# Substitutions in a minibinder against a Puccinia DUF4219 domain-containing protein

The target is a DUF4219 domain-containing protein from Puccinia.

Target sequence: MSIPNPLKTLTTDNQNTNSQKKESNMEKISSTILKTALEAIPLLTSDNYTLWRNRMDNMLDLQGLRDSLTSELGTLTTSDDVSLRTIITSKLDSSIHPNVINHENEKNTRKIWSSITDYFASTQPANRARVFNELLDLTFN

Starting binder: MSAYERQLNKAIRALENLMESVKESRAEAGGDEAAELEEQERKIDADLEELKRVLKEARREAQ

Predicted starting complex, target first:
Amino acid sequence: MSIPNPLKTLTTDNQNTNSQKKESNMEKISSTILKTALEAIPLLTSDNYTLWRNRMDNMLDLQGLRDSLTSELGTLTTSDDVSLRTIITSKLDSSIHPNVINHENEKNTRKIWSSITDYFASTQPANRARVFNELLDLTFN
Amino acid sequence: MSAYERQLNKAIRALENLMESVKESRAEAGGDEAAELEEQERKIDADLEELKRVLKEARREAQ
Repeated sequence: MSIPNPLKTLTTDNQNTNSQKKESNMEKISSTILKTALEAIPLLTSDNYTLWRNRMDNMLDLQGLRDSLTSELGTLTTSDDVSLRTIITSKLDSSIHPNVINHENEKNTRKIWSSITDYFASTQPANRARVFNELLDLTFN
Repeated sequence: MSAYERQLNKAIRALENLMESVKESRAEAGGDEAAELEEQERKIDADLEELKRVLKEARREAQ
């Protein structure tokens, strides 16, 4: 049984118009800015991962999808998976695509992202320097 | 601050970060690549200008 609740005062035409105007403005702004951000992302090659990742992260932040894609507990809706997969794979150079996309991950964007991240983690200079320092620490003092 | 203003500020921050990254790339580039990066800077600047105008209007309406 629901308690009857008289309708509260509805918003005026001005408030409805302002809310619709703000939503329309945000949609136009988001579309334009997303296009600008996408155009700034280079094709991923063996030499530009840090730059590619930085610009991809900016695009993900603009869409509010960075955690959904990258965090351990994140999930993507089917629509976001398809959209991001299209974007990410369009920004892979042909020299990189076969190293990170395979039958097991080709329809799962979070798995593709992990594959890219793992592929470059072993070749990044910072990772190599860290491994080298660990070997030095293992020498007996 | 409204959710609308927060989203505008977030977008402005993202574009400012992008602009700095593009400017760093331009400083190292030459020839045709430098020209492409200069065009990207113009697009980012136009987007920033528009976002800041919209934010100023949103702040005025909230007062």

All structures and binding outcomes here are computer predictions, with none measured in the laboratory.

## Val22 and the middle of the binder's second helix

The first trial, Val22Gln, replaces a residue in the binder's first helix that only grazes the target's Arg55. Predicted binding is much weaker. The variant has no reliable modelled placement on the target, so the cause is uncertain, but glutamine may be too long for this spot.

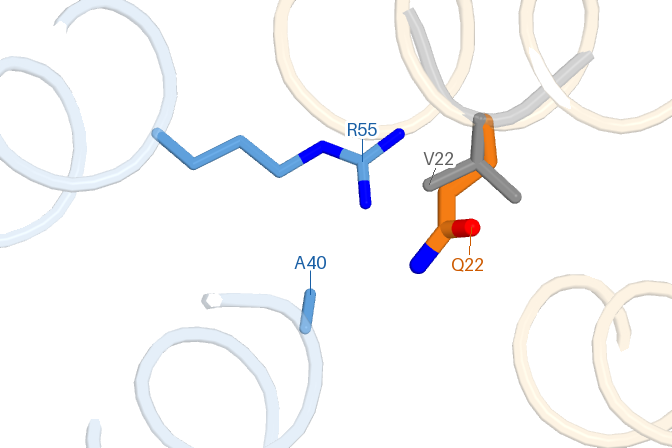
Val22Gln near the target's Ala40 and Arg55, with the variant laid onto the parent's pose, the old side chain gray, the new one orange and target residues blue. Only one of the repeated predictions is pictured each time, with dashes for its possible hydrogen bonds; some don't hold up in repeat predictions, and the text doesn't count them.

On the second helix, Asp47 rests against the target's Ile33 and Thr36 and hydrogen bonds to the threonine. Asp47Asn ranks far lower than the parent, the best design so far. No dependable complex emerges. Asparagine has nearly the same shape, which suggests that the charged carboxylate matters.

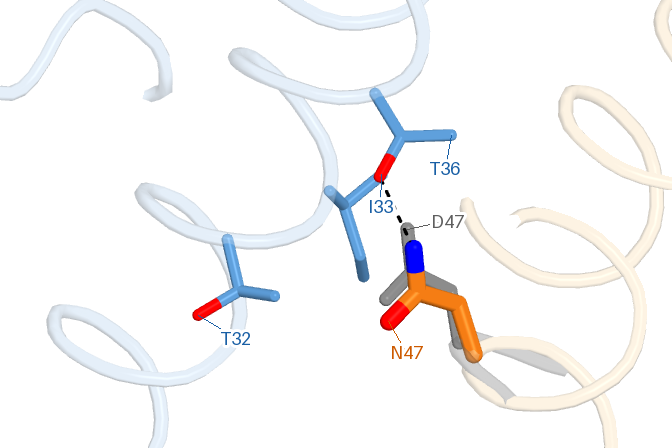
Asp47Asn beside the target's Thr32, Ile33 and Thr36.

Leu51Tyr alters the binder residue one turn along, which lies against the target's Ile29 and Ile33. It is predicted to weaken binding sharply, and the binder's position becomes uncertain. The rigid aromatic ring probably needs more room than the site offers.

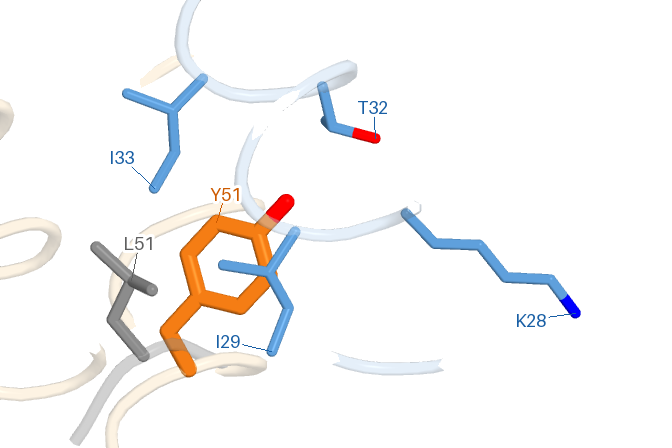
Leu51Tyr among the target's Lys28, Ile29, Thr32 and Ile33.

Asp47Leu puts a hydrophobic side chain where aspartate meets the target's Ile33 and Thr36. This variant is predicted to bind worse. Leucine touches both residues and the target's Thr32, but the hydrogen bond is gone, and the binder's Val54 leaves the target's Ile29. Nonpolar contact apparently cannot replace the carboxylate.

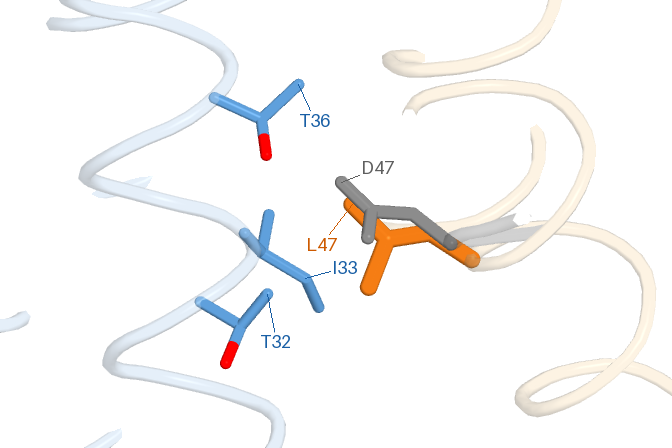
Asp47Leu with the target's Thr32, Ile33 and Thr36.

Asp47Arg reverses the charge of the same partner of the target's Thr36. It ranks much lower, with no trustworthy arrangement of the two proteins. Arginine's length, its positive charge or both could be responsible.

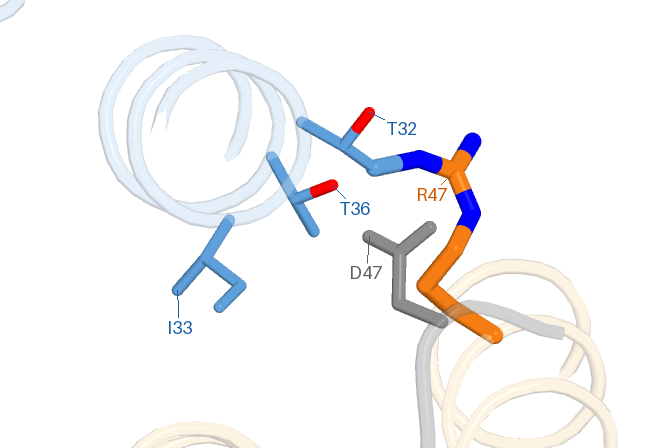
Asp47Arg near the target's Thr32, Ile33 and Thr36.

Asp47Gly removes the side chain that contacts the target's Ile33 and Thr36. Predicted binding is weaker. Glycine merely brushes Ile33 and loses the hydrogen bond, and its flexibility may also loosen the helix. The starting design remains the parent.

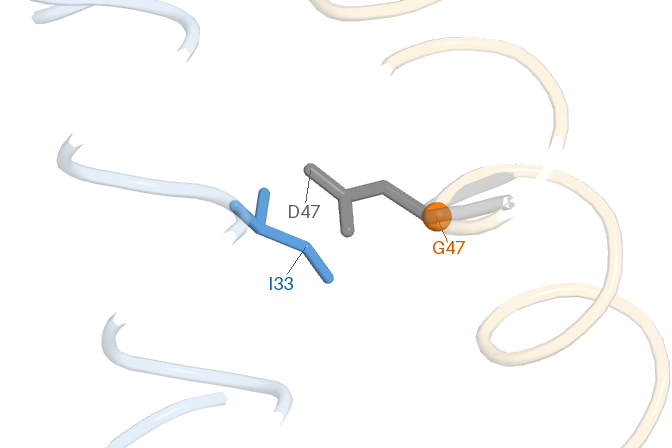
Asp47Gly by the target's Ile33, with the parent laid onto the variant's pose.

## The face opposite the target's Ile29 to Glu39

Leu51Ala shortens the side chain lying against the target's Ile29 and Ile33. The substitution is predicted to strengthen binding greatly, and this variant becomes the parent. Alanine makes no lasting contact with the target, so contacts alone do not explain the gain. Taken with the tyrosine result, it suggests that bulk here keeps the helices from settling together.

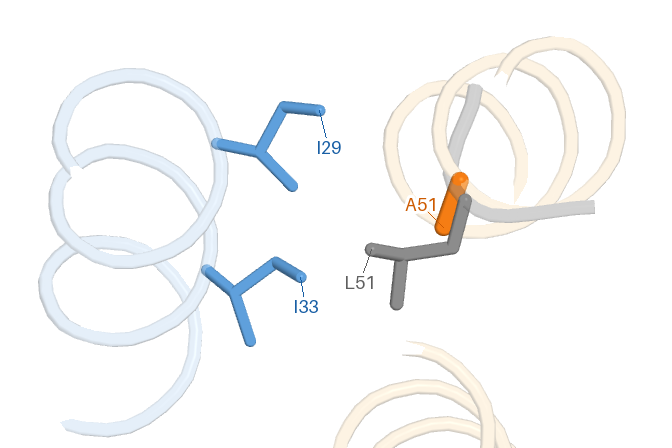
Leu51Ala opposite the target's Ile29 and Ile33.

The binder's Lys43 forms a salt bridge with the target's Glu39. With Lys43Glu, predicted binding is far weaker. Two negative side chains now sit close together, so repulsion has probably replaced attraction.

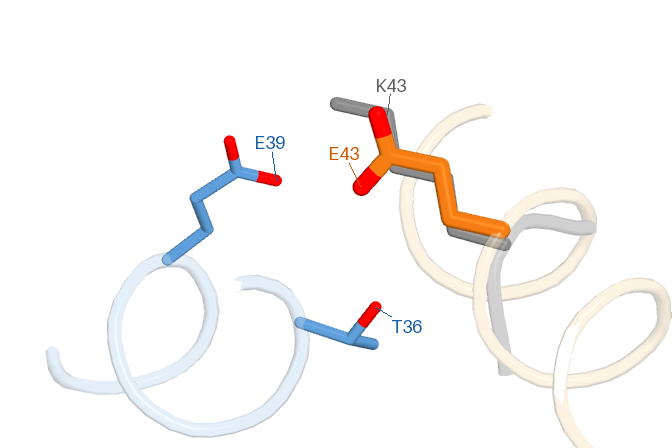
Lys43Glu near the target's Thr36 and Glu39.

Val54Leu lengthens a second-helix residue that touches the target's Ile29. It ranks higher and is carried forward alongside Ala51. Leucine keeps that contact and reaches the target's Asn25, while the binder's Glu50 now meets Ile29 too. The longer side chain seems to fill space that valine leaves open.

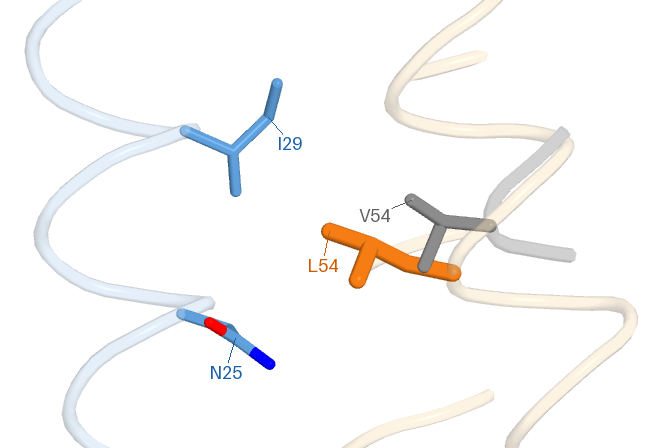
Val54Leu against the target's Asn25 and Ile29.

In this new parent, Asp47 still touches the target's Ile33 and hydrogen bonds to Thr36. Asp47His is predicted to bind much worse, and its placement is unreliable. The ring is bulkier than aspartate and lacks its negative charge, either of which could matter.

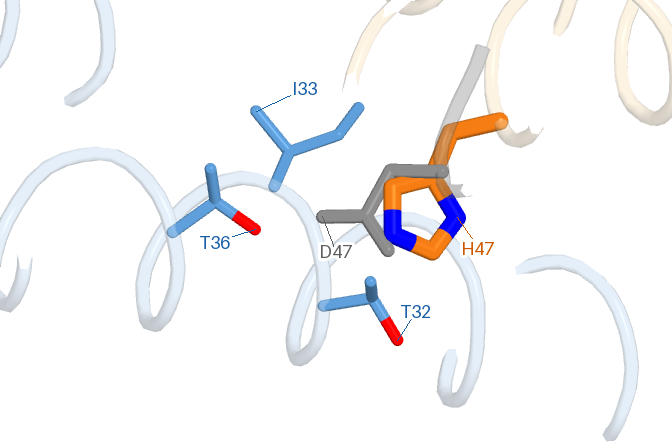
Asp47His beside the target's Thr32, Ile33 and Thr36.

Glu50Leu makes another binder neighbor of the target's Ile29 hydrophobic. Predicted binding weakens. Leucine touches Ile29 just as glutamate does, so the contacts offer no explanation. The position may be exposed enough to favor a charged tip.

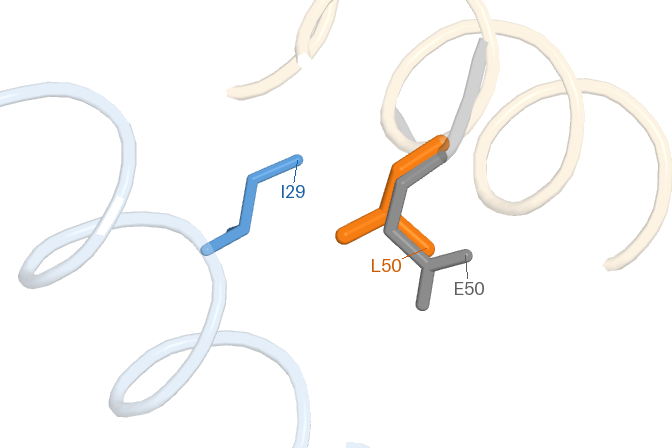
Glu50Leu next to the target's Ile29.

## The binder's first helix and the tip of its second

Ser21, in the first helix, hydrogen bonds to the target's Arg55 through both its backbone and its side chain. Ser21Ala ranks far below the parent and yields no convincing complex. Alanine lacks only the hydroxyl, so that group probably helps anchor the arginine.

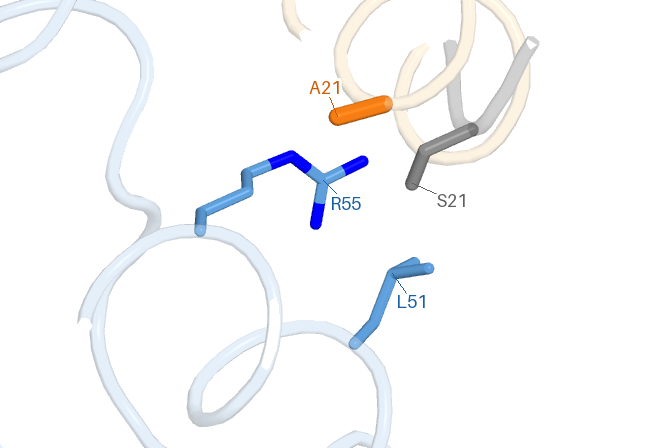
Ser21Ala near the target's Leu51 and Arg55.

Glu61Asp shortens a residue near the binder's C terminus that forms a salt bridge with the target's Lys22. Predicted binding is essentially unchanged, and the parent keeps glutamate. Aspartate has no persistent target contact, which suggests that this peripheral bridge contributes little.

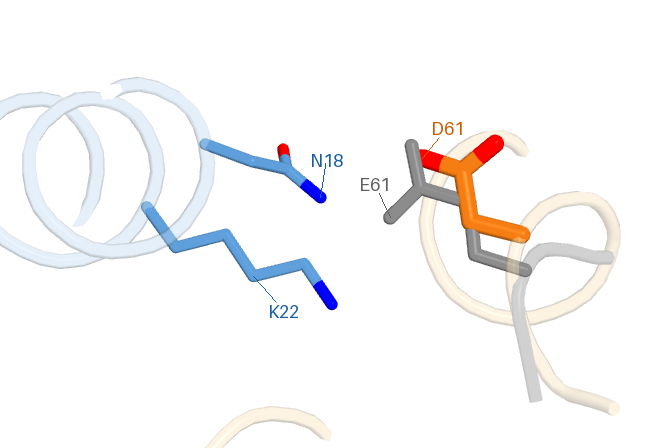
Glu61Asp with the target's Asn18 and Lys22.

Val22Trp places a large ring where valine lightly touches the target's Arg55. It is predicted to weaken binding severely. Tryptophan contacts Arg55 and the target's Ala40, but the binder's Leu18 loses both. The binder's Lys10 also loses its hydrogen bond to the backbone of the target's Asp61, while the binder's Tyr4 gains one to the target's Asn25. As with glutamine, extra size probably disturbs the fit.

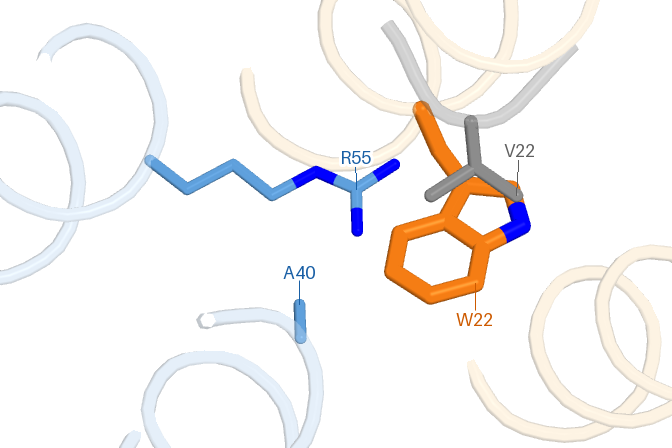
Val22Trp against the target's Ala40 and Arg55.

Ala11, also in the first helix, just reaches the target's Ile33 and Leu62. Ala11Gln is predicted to bind better and becomes the parent, retaining Ala51 and Leu54. Glutamine lies against Ile33 and hydrogen bonds to the target's Ser30. Its carbon stem and polar tip appear well matched to a patch that mixes nonpolar surface with a hydroxyl.

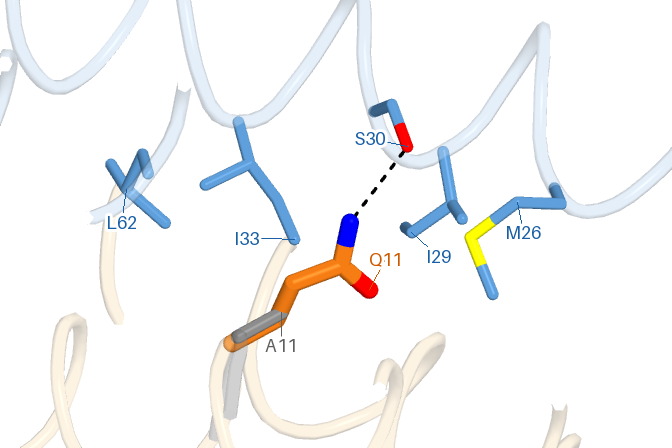
Ala11Gln among the target's Met26, Ile29, Ser30, Ile33 and Leu62.

The binder's Ser25 also hydrogen bonds to the target's Arg55. Ser25Thr ranks about level with the parent and is not kept. Threonine preserves the hydroxyl and the bond, and there seems to be room for its added methyl group.

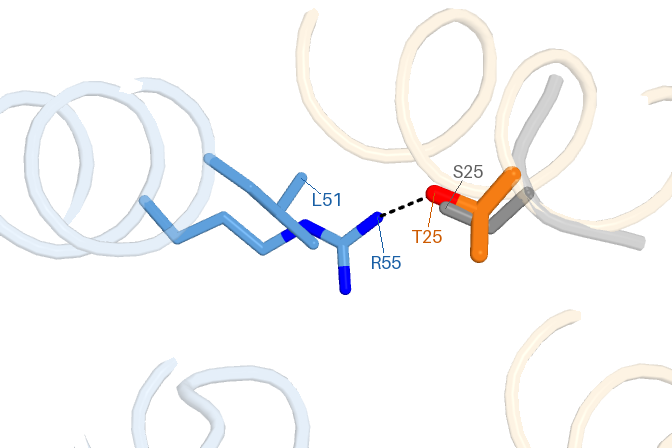
Ser25Thr near the target's Leu51 and Arg55.

## Around the target's Thr36 and Lys22

Asp47His is tried again, now in the parent carrying Gln11, where aspartate still meets the target's Ile33 and Thr36. Predicted binding is again much weaker. This time histidine contacts both, adds the target's Thr32 and even hydrogen bonds to Thr36. Elsewhere, the binder's Lys10, Leu18 and Glu50 lose their respective contacts with the target's Asp61, Ala40 and Ile29. A hydrogen bond alone appears insufficient, and aspartate's compact shape and charge probably matter together.

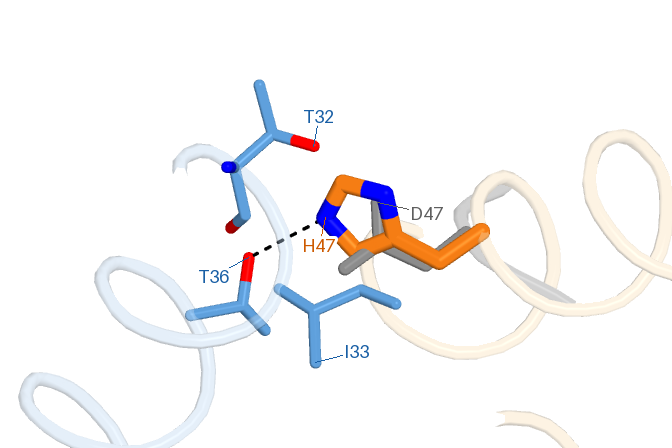
Asp47His in the Gln11 parent, with the target's Thr32, Ile33 and Thr36.

Ile44Leu rearranges the branching of a second-helix residue that skims the target's Thr36. The variant ranks far lower. Leucine presses more fully against Thr36, and the binder's Ser21 gains a hydrogen bond to the target's Asn54. However, the binder's Lys10 and Leu18 part from the target's Asp61 and Arg55, respectively. The altered shape may shift how the first helix sits.

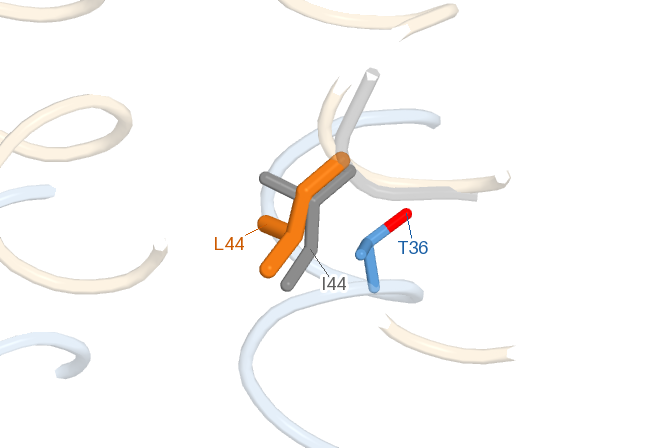
Ile44Leu beside the target's Thr36.

Near the binder's N terminus, Tyr4 lies against the target's Lys22 and Met26. Tyr4Glu leaves predicted binding about the same, so tyrosine stays. Glutamate keeps both contacts and forms a salt bridge with Lys22, and the binder's Gln7 gains a hydrogen bond to the target's Ser30. Meanwhile the binder's Leu54 leaves the target's Asn25, and the binder's Glu57 loses its salt bridge with the target's Lys21. Gains and losses may cancel.

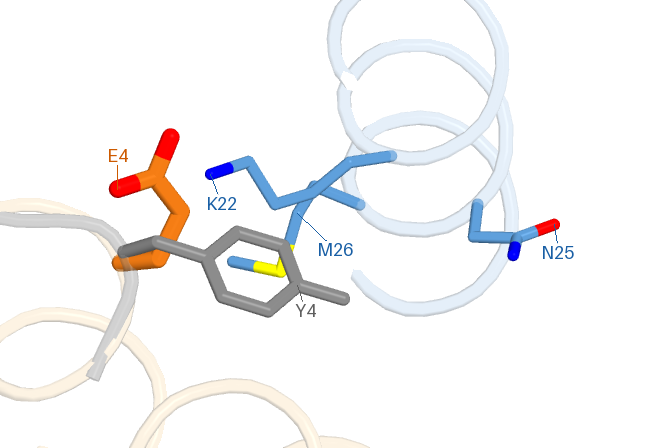
Tyr4Glu with the target's Lys22, Asn25 and Met26.

## What the target favors

The best design overall combines Ala11Gln, Leu51Ala and Val54Leu. It is predicted to bind far better than the starting design, and its interface is modelled with confidence.

Final binder: MSAYERQLNKQIRALENLMESVKESRAEAGGDEAAELEEQERKIDADLEEAKRLLKEARREAQ

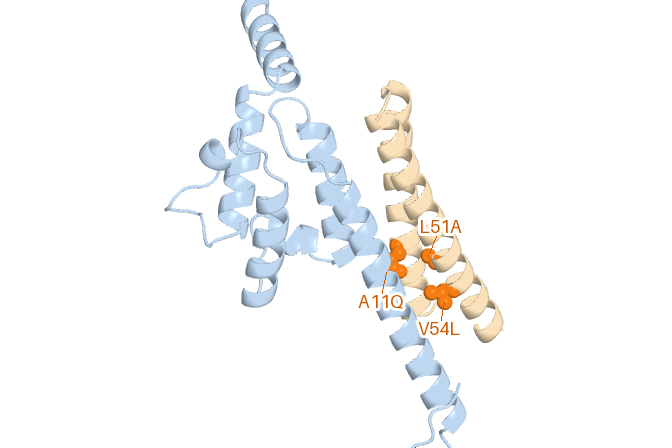
The final complex, with the target pale blue, the binder pale orange and the side chains that differ from the start shown as orange spheres.

The predictions favor a binder that covers the target's nonpolar surface without crowding it. The binder's Leu8, Ala14, Leu15 and Leu18 meet the target's Met26, Leu62, Ile33 and the Ala37 and Ala40 patch, respectively, although none is varied in these trials. Around the target's Ile29, the favored arrangement is a small residue at binder position 51, leucine at 54 and glutamate at 50.

Particular polar partners are also favored. The target's Thr36 is best served by aspartate at binder position 47, where every replacement tried ranks lower. Its Glu39 calls for a positive charge at 43, and its Ser30 for glutamine at 11. Its Arg55 pairs with serine at 21 and with either serine or threonine at 25. Binder positions 4 and 61, near the target's Lys22, tolerate the changes tried.

The predictions argue against larger side chains at binder positions 22 and 51, a negative charge facing the target's Glu39, and leucine in place of the binder's Ile44 or Glu50. Added local contact is a poor guide when it costs contacts elsewhere in the interface.